# Minibinder replacements against a nascent polypeptide-associated complex protein

Target, the nascent polypeptide-associated complex protein from a TACK group archaeon (possibly a single domain of it): MKKISSRELRRMIKKMGIESMEQLDIEYVEFHYKDGRITRIVNPNVSKIVVAGNTTYQIVGEEEDIEKEEVKEFPEEDIKLVMEQANVDREIAIKALELTNGDIAEAILALKEGGLSGK

Starting binder, 87 residues: SLSEEERKEKREKIKSILKELVKELRKSGEFSEIVEQMTDEDIDKIADRIMDEDPIKYVKEIKKVIKDEEARNLLLSIVNALFILFN

Predicted complex (target, then binder):
């Protein structure tokens, strides 16, 4: 960040309570909401500003909704069951569940009887 | 829900701070040639955008007026800080 050389300007900024200011070079910002919605701001203007020991970010730009990626996510319980029953690591268990469309029994069976992932 | 008088006082305070900041930037010598294109009208517009809570517009306006990246980033940081302080 470019340092401010003017003593009067620094004094004014400090008097307002601003401890530091920085522009961040950010490609985009994404907000992943708890309900699954995702929004994105591309090429935003982002400032990191510290006031009274508190860090604040101001993000300026046009927000857009983006379509959710299809998330092939299985319940953690299911992944663990496949790992335990087929004696495989997490990545292999997830792959087996993907190939069997979430069918735990079928995933376990595939791994035990003929999977190359079993090594 | 600010009164009309309170809004006027707030706007004049923001303008005053911005004018002093630009004046000090010009005096520092680091950005004087670039910041010289910044008019009182440009300062008034920025203050209005802060009052109207329209940071997209003041970012666009500052980028149009100031082409030097370092000077532009400094002014944007200051204006963004003022936005936070007054809103």
């Amino acid at each position: 960040m470019k340092k401010i050389s003017s003593r009067e300007l620094r004094r004014m900024i400090k008097k307002m309570g601003i401890e530091s200011m920085e522009q961040l070079d950010i490609e985009y910002v994404e907000f992943h909401y708890k309900d699954g919605r995702i929004t994105r701001i591309v090429n935003p203007n982002v400032s990191k500003i510290v006031v009274a020991g508190n860090t604040t970010y101001q993000i300026v730009g046009e927000e857009e909704d983006i379509e959710k990626e299809e998330v092939k996510e299985f319940p953690e319980e299911d992944i663990k069951l496949v790992m335990e029953q087929a004696n495989v690591d997490r990545e292999i268990a997830i792959k087996a569940l993907e190939l069997t469309n979430g069918d735990i029994a079928e995933a376990i069976l595939a791994l035990k009887e003929g999977g190359l992932s079993g090594k | 829900s600010l009164s009309e008088e309170e809004r006027k006082e707030k706007r004049e305070k923001i303008k005053s701070i911005l004018k002093e900041l630009v004046k000090e930037l010009r005096k520092s010598g680091e950005f004087s040639e670039i910041v010289e294109q910044m008019t009182d009208e440009d300062i008034d517009k920025i203050a209005d955008r802060i009052m109207d809570e329209d940071p997209i517009k003041y970012v666009k306006e500052i980028k149009k007026v100031i082409k030097d990246e370092e000077a532009r980033n400094l002014l944007l940081s200051i204006v963004n800080a003022l936005f936070i302080l007054f809103n």

The target site spans an N-terminal loop (Met1 to Ser6), a helix bearing Leu9, Met12, Ile13 and Met16, the loop residue Ile18, and strands bearing Met21, Gln23, Asn45, Ser47, Ile49, Gln58 and Val60. The binder meets it with helices 1, 4 and 5 and the loop following helix 1.

All structures and binding outcomes here are computed, not measured. Each mutant is built on and compared with the current lead, initially the starting binder, and every replacement is in the binder.

## Tyr58Arg

Tyr58, in helix 4, donates or accepts a hydrogen bond with the target's Gln58. With arginine there, predicted binding is weaker, and tyrosine stays. The mutant has no reliably placed complex. Arginine can also form hydrogen bonds, so the rigid, neutral ring may be what suits this spot.

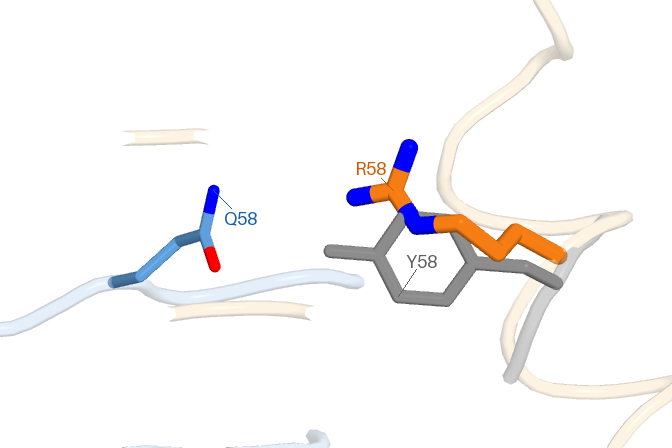
Tyr58Arg beside target Gln58, with the old side chain gray, the new one orange and target residues blue. Each close-up shows one of several predicted models, with close polar atoms joined by dashes; only those that persist from model to model count as bonds in the text.

## Pro55Ala/Ser77Pro/Asn80Ala

Pro55 in helix 4 rests on target Val60. In helix 5, Ser77 touches target Met21 and hydrogen-bonds to Gln23, while Asn80 hydrogen-bonds to target Asn45 and Ser47. The combination is strongly disfavored by the calculation and is dropped. No dependable binding geometry emerges. A proline within helix 5 is a plausible cause, since it breaks helical hydrogen bonding, but its effect is not isolated.

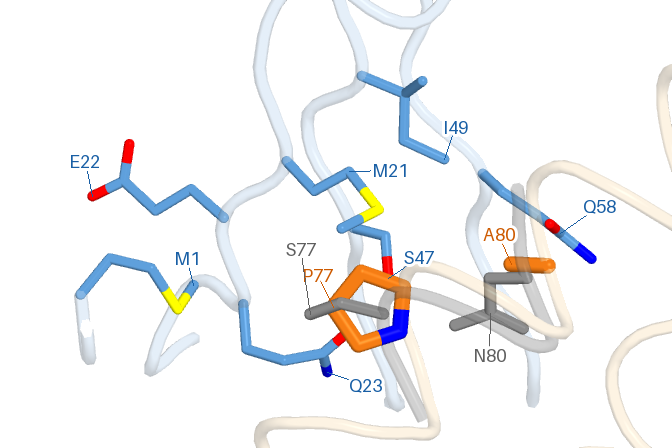
Ser77Pro and Asn80Ala overlaid on the lead's pose, near target Met21, Gln23, Ser47 and Gln58.

## Asn73Asp/Ile78Phe

In helix 5, Asn73 lies against target Gln23 and Ile78 against target Met21. Predicted binding is much stronger, and this mutant becomes the current lead.

Asp73 keeps the Gln23 contact, while Phe78 reaches target Met12, Ile13 and Met16 as well as Met21. Elsewhere, binder Glu30 gains a hydrogen bond to the backbone of target Ser5, and binder Asn80 gains one to target Gln58. Flexible methionines mold well around an aromatic ring, which may explain the gain, although the two replacements arrive together.

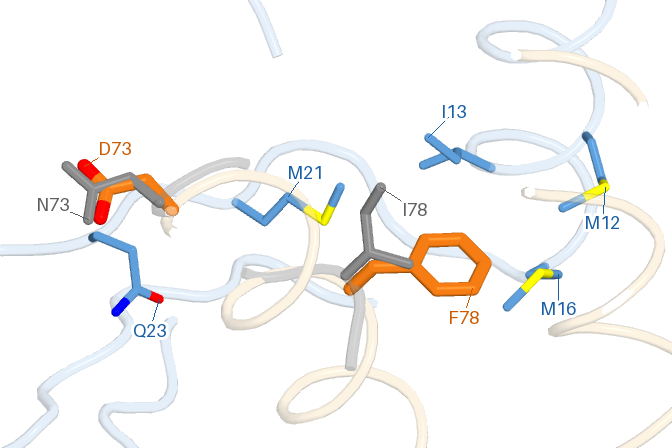
Ile78Phe and Asn73Asp with target Met12, Ile13, Met16, Met21 and Gln23.

## Glu30Trp/Ile56Lys

Glu30, in the binder's loop, hydrogen-bonds to target Ser5, and Ile56 in helix 4 sits against target Val60 and Gly61. This pair is expected to hurt considerably, so neither is kept. The model cannot place the binder with confidence. Losing a hydrogen-bond acceptor or putting a charge against valine could each be responsible.

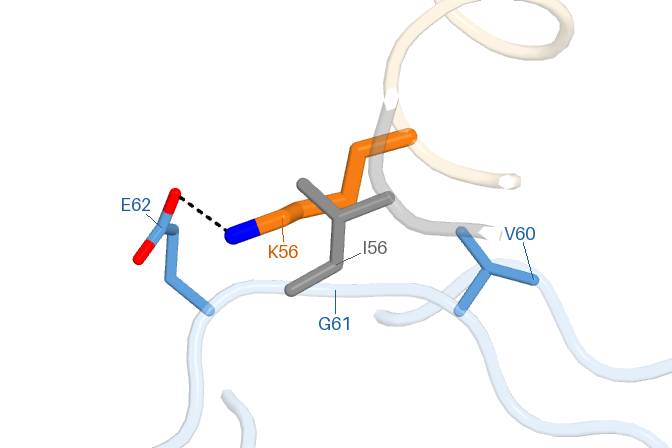
Ile56Lys near target Val60, Gly61 and Glu62.

## Leu74Gln/Phe78Arg

Leu74 in helix 5 contacts target Ile4, and Phe78 covers the patch of target Met12, Ile13, Met16 and Met21. The predicted effect is strongly negative, and the lead is unchanged. The binding geometry becomes uncertain, probably because polar and charged groups are costly to bury against such a greasy surface.

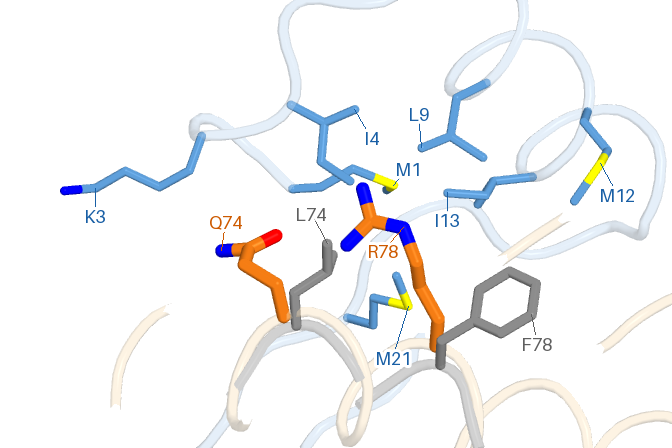
Phe78Arg and Leu74Gln overlaid on the lead's pose, among target Ile4, Met12, Ile13 and Met21.

## Phe83Gln

Phe83, late in helix 5, leans on target Gln58. Glutamine is predicted to weaken binding and is not adopted. It still touches Gln58, but binder Asn80 loses its hydrogen bond to that residue and binder Glu24 loses contact with target Leu9. The ring may help hold Gln58 in position for Asn80.

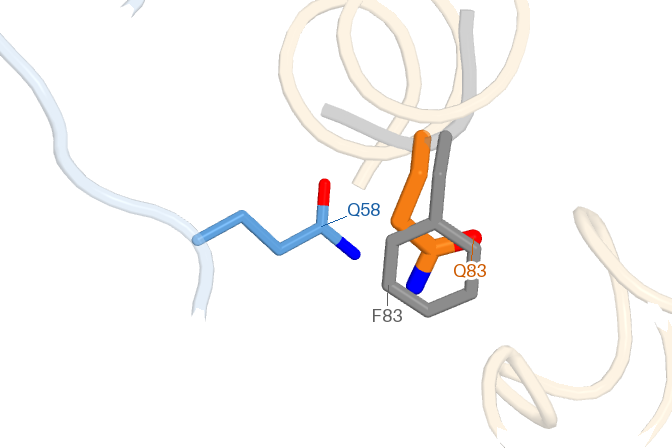
Phe83Gln next to target Gln58.

## Leu74Phe

Leu74 meets the target at Ile4. Phenylalanine is favored by the calculation, and the mutant takes over as the current lead.

Phe74 touches target Met1, Ile13 and Met21 in addition to Ile4. Binder Glu30 adds a hydrogen bond to the backbone of target Ser6, and binder Leu82 contacts target Met16. One helical turn from Phe78, the larger ring seems to fill hydrophobic space between the target's N-terminal loop, helix and strand.

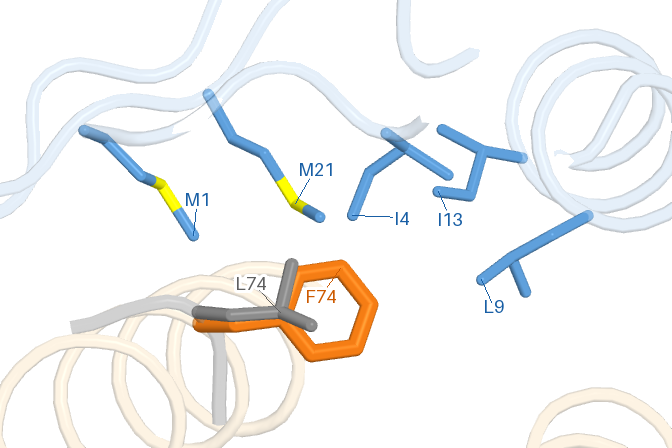
Leu74Phe with target Met1, Ile4, Leu9, Ile13 and Met21.

## Glu24Gln/Glu30Asp/Phe78Tyr

Glu24 in helix 1 only grazes target Glu8, Leu9 and Met12. Glu30 hydrogen-bonds to target Ser5 and Ser6, and Phe78 occupies the methionine-rich patch. Predicted binding is much weaker, and all three are discarded.

Gln24 settles against Leu9 and Met12, Asp30 keeps the hydrogen bonds but packs less against Ser5, and Tyr78 loses Met12. These modest shifts do not explain so large a drop. Burying the tyrosine hydroxyl is one possible cost.

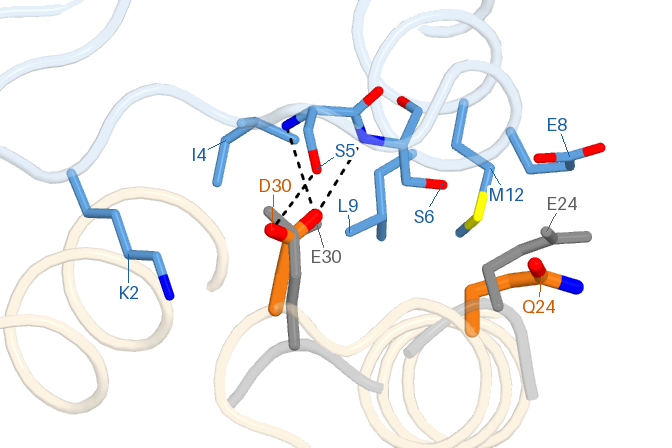
Glu30Asp and Glu24Gln near target Ser5, Ser6, Glu8, Leu9 and Met12.

## Glu70Lys/Phe78Ser

Glu70 in helix 5 lies against target Lys2, and Phe78 against target Met12, Ile13, Met16 and Met21. Together the replacements are predicted to weaken binding sharply, so the lead stands.

Lys70 makes no lasting contact, Ser78 merely brushes Met21, and binder Glu30 loses its backbone hydrogen bonds to target Ser5 and Ser6. An emptied hydrophobic patch and repulsion between lysines could both contribute.

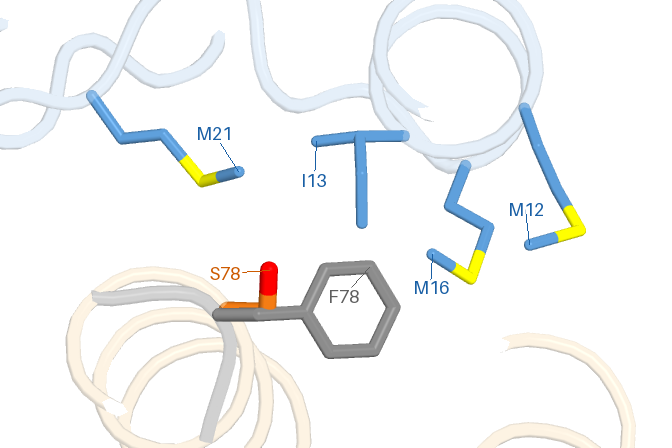
Phe78Ser facing target Met12, Ile13, Met16 and Met21.

## Ile17Met

Ile17 in helix 1 touches target Met16. Predicted binding is essentially unchanged with methionine, and isoleucine is retained. Met17 keeps that contact. Helix 1 gains packing against target Met12 and Met16, while binder Leu82 and Leu85 lose Met16, so gains and losses may cancel.

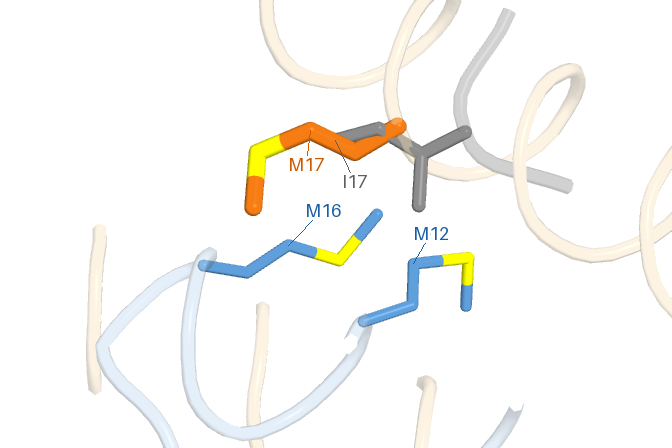
Ile17Met beside target Met12 and Met16.

## Glu30Pro

Glu30 hydrogen-bonds to the backbone of target Ser5 and Ser6 and also contacts the Ser5 side chain. The predicted effect of proline is negative, and it is not carried forward. Pro30 touches target Lys2 instead. Its side chain cannot accept hydrogen bonds, which likely leaves the start of the target's helix without a partner.

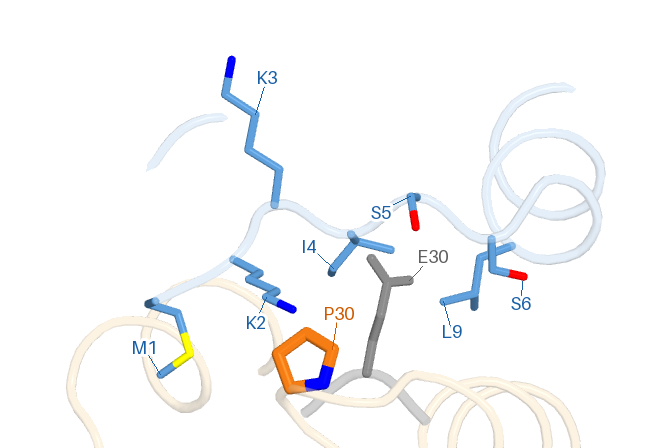
Glu30Pro along the target's N-terminal residues Met1 to Ser6.

## Val59Ala/Leu85Lys

Val59 in helix 4 contacts target Asn45 and Val60, while Leu85 near the end of helix 5 contacts target Met16, Ile18 and Val51. The calculation heavily disfavors this mutant, and the lead remains. No trustworthy complex is obtained. Alanine offers less packing surface and lysine brings charge to a nonpolar patch, so either may be at fault.

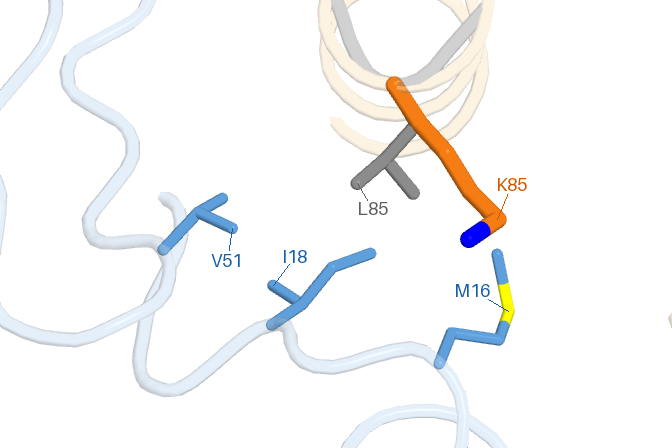
Leu85Lys overlaid on the lead's pose, with target Met16, Ile18 and Val51.

## Glu20Asp/Glu24Lys/Leu85Ile

In helix 1, Glu20 rests on target Met12, and Glu24 skims target Glu8, Leu9 and Met12. Leu85 sits against target Met16, Ile18 and Val51. The set is expected to hurt badly and is rejected. The binder's placement is unreliable, leaving no contacts to explain why. Aspartate and isoleucine both suit helices less well than the residues they replace, which may contribute.

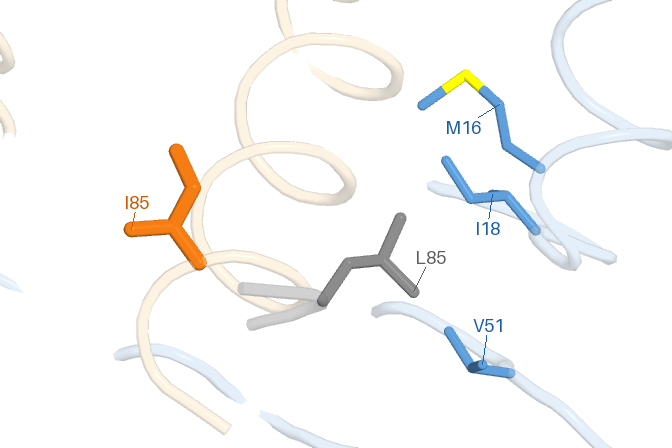
Leu85Ile overlaid on the lead's pose, with target Met16, Ile18 and Val51.

## Leu76Ser

Leu76 in helix 5 makes only glancing contact with target Gln23, Asn45 and Ser47. With serine, predicted binding is far weaker, so leucine stays. The complex is no longer confidently modelled. Such light contacts do not account for this; leucine may instead stabilize helix 5 or the binder's fold.

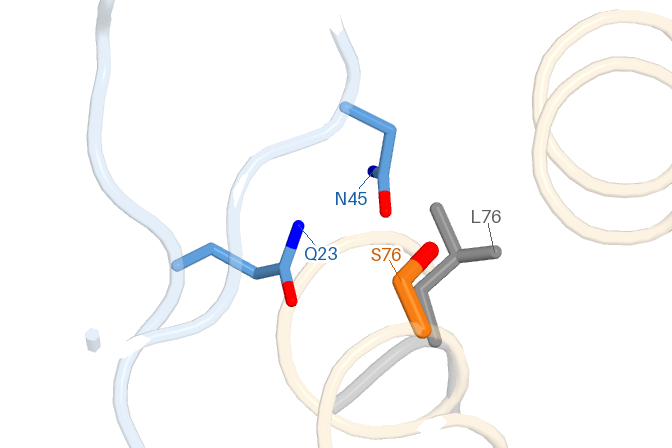
Leu76Ser overlaid on the lead's pose, near target Gln23 and Asn45.

## Phe83Arg

Phe83 lies against target Gln58. Arginine is disfavored by the calculation and is left behind. It hardly reaches Gln58, and the hydrogen bond from binder Asn80 to that residue disappears, as it does with Gln83. This again suggests that the ring supports the Asn80 arrangement.

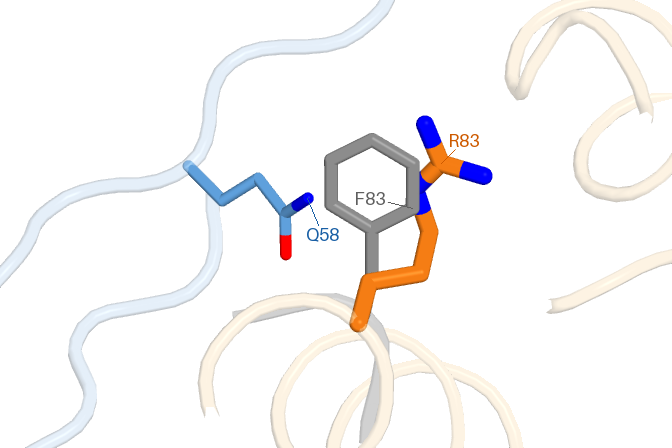
Phe83Arg next to target Gln58.

## Phe78Val

Phe78 spans target Met12, Ile13, Met16 and Met21. Valine is predicted to weaken binding, and the lead keeps phenylalanine. Val78 reaches only Met21, while binder Leu82 loses target Met16 and binder Leu85 loses target Val51. Because valine is also nonpolar, this lone replacement suggests that size matters here as well as hydrophobicity.

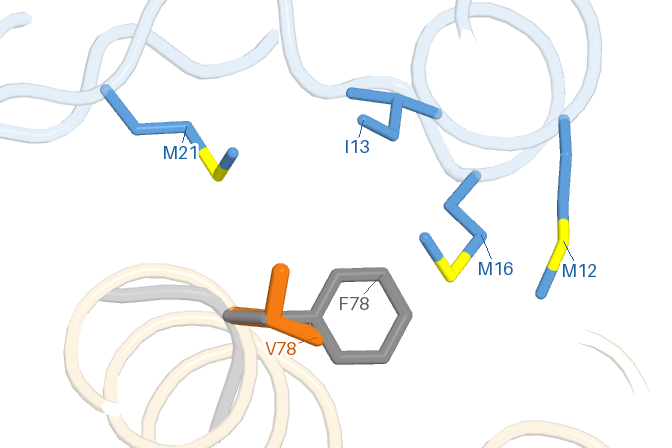
Phe78Val facing target Met12, Ile13, Met16 and Met21.

## Glu70Asp/Asn80Ala/Phe83Ser

Glu70 contacts target Lys2, Asn80 hydrogen-bonds to target Asn45, Ser47 and Gln58, and Phe83 leans on Gln58. The combination is expected to help and becomes the current lead.

Asp70 stays against Lys2, Ala80 trades the hydrogen bonds for contact with target Ile49, and Ser83 scarcely touches Gln58. Binder Asp73 now reaches target Met1, and binder Leu76 packs against target Gln23. Smaller side chains may let helix 5 seat differently, and the ring at 83 may be unnecessary without Asn80. No single replacement can be credited, but Ala80 is evidently tolerated in this setting, despite its presence in the disfavored Pro55Ala/Ser77Pro/Asn80Ala mutant.

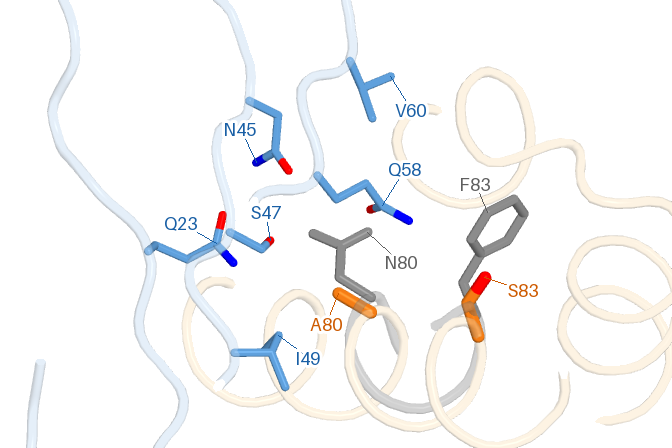
Asn80Ala and Phe83Ser with target Asn45, Ser47, Ile49 and Gln58.

## Resulting design

The best design carries Glu70Asp/Asn73Asp/Leu74Phe/Ile78Phe/Asn80Ala/Phe83Ser, all in helix 5. Its predicted binding is much stronger than that of the starting binder, and its interface is modelled with confidence.

Final sequence: SLSEEERKEKREKIKSILKELVKELRKSGEFSEIVEQMTDEDIDKIADRIMDEDPIKYVKEIKKVIKDEDARDFLLSFVAALSILFN

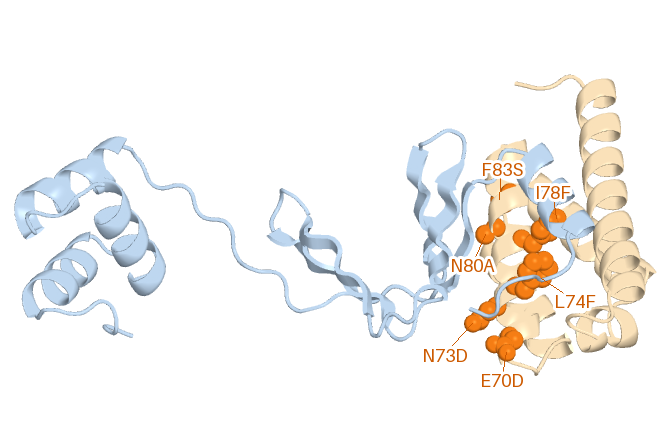
The final complex, with the target pale blue, the binder pale orange and side chains that differ from the start as orange spheres.

## What this target wants

The predictions favor large nonpolar side chains against the target's Ile4, Ile13, Met16 and Met21. Phenylalanines at binder positions 74 and 78 supply them, each outperforming a smaller aliphatic residue in a direct comparison. Binder Ala81, Ile84 and Leu85 extend the hydrophobic face toward target Ile18, Ile49 and Val51, and helix 4 covers target Val60.

Around that core, the calculation favors binder Glu30 as a hydrogen-bond acceptor for target Ser5 and Ser6, Tyr58 against target Gln58, and Leu76 despite its light contacts. The best design also keeps Ser77 bonded to target Gln23 and an acidic residue at 70 beside target Lys2. Position 17 accepts isoleucine or methionine. Small residues at 80 and 83 are favored together with Asp70, whereas glutamine or arginine at 83 is disfavored alongside Asn80.

The predictions argue against valine at 78, proline at 30, arginine at 58 and serine at 76. Polar or charged residues at 56, 74, 78 and 85, and proline within helix 5, also look best avoided, though that evidence comes from mutants with several replacements.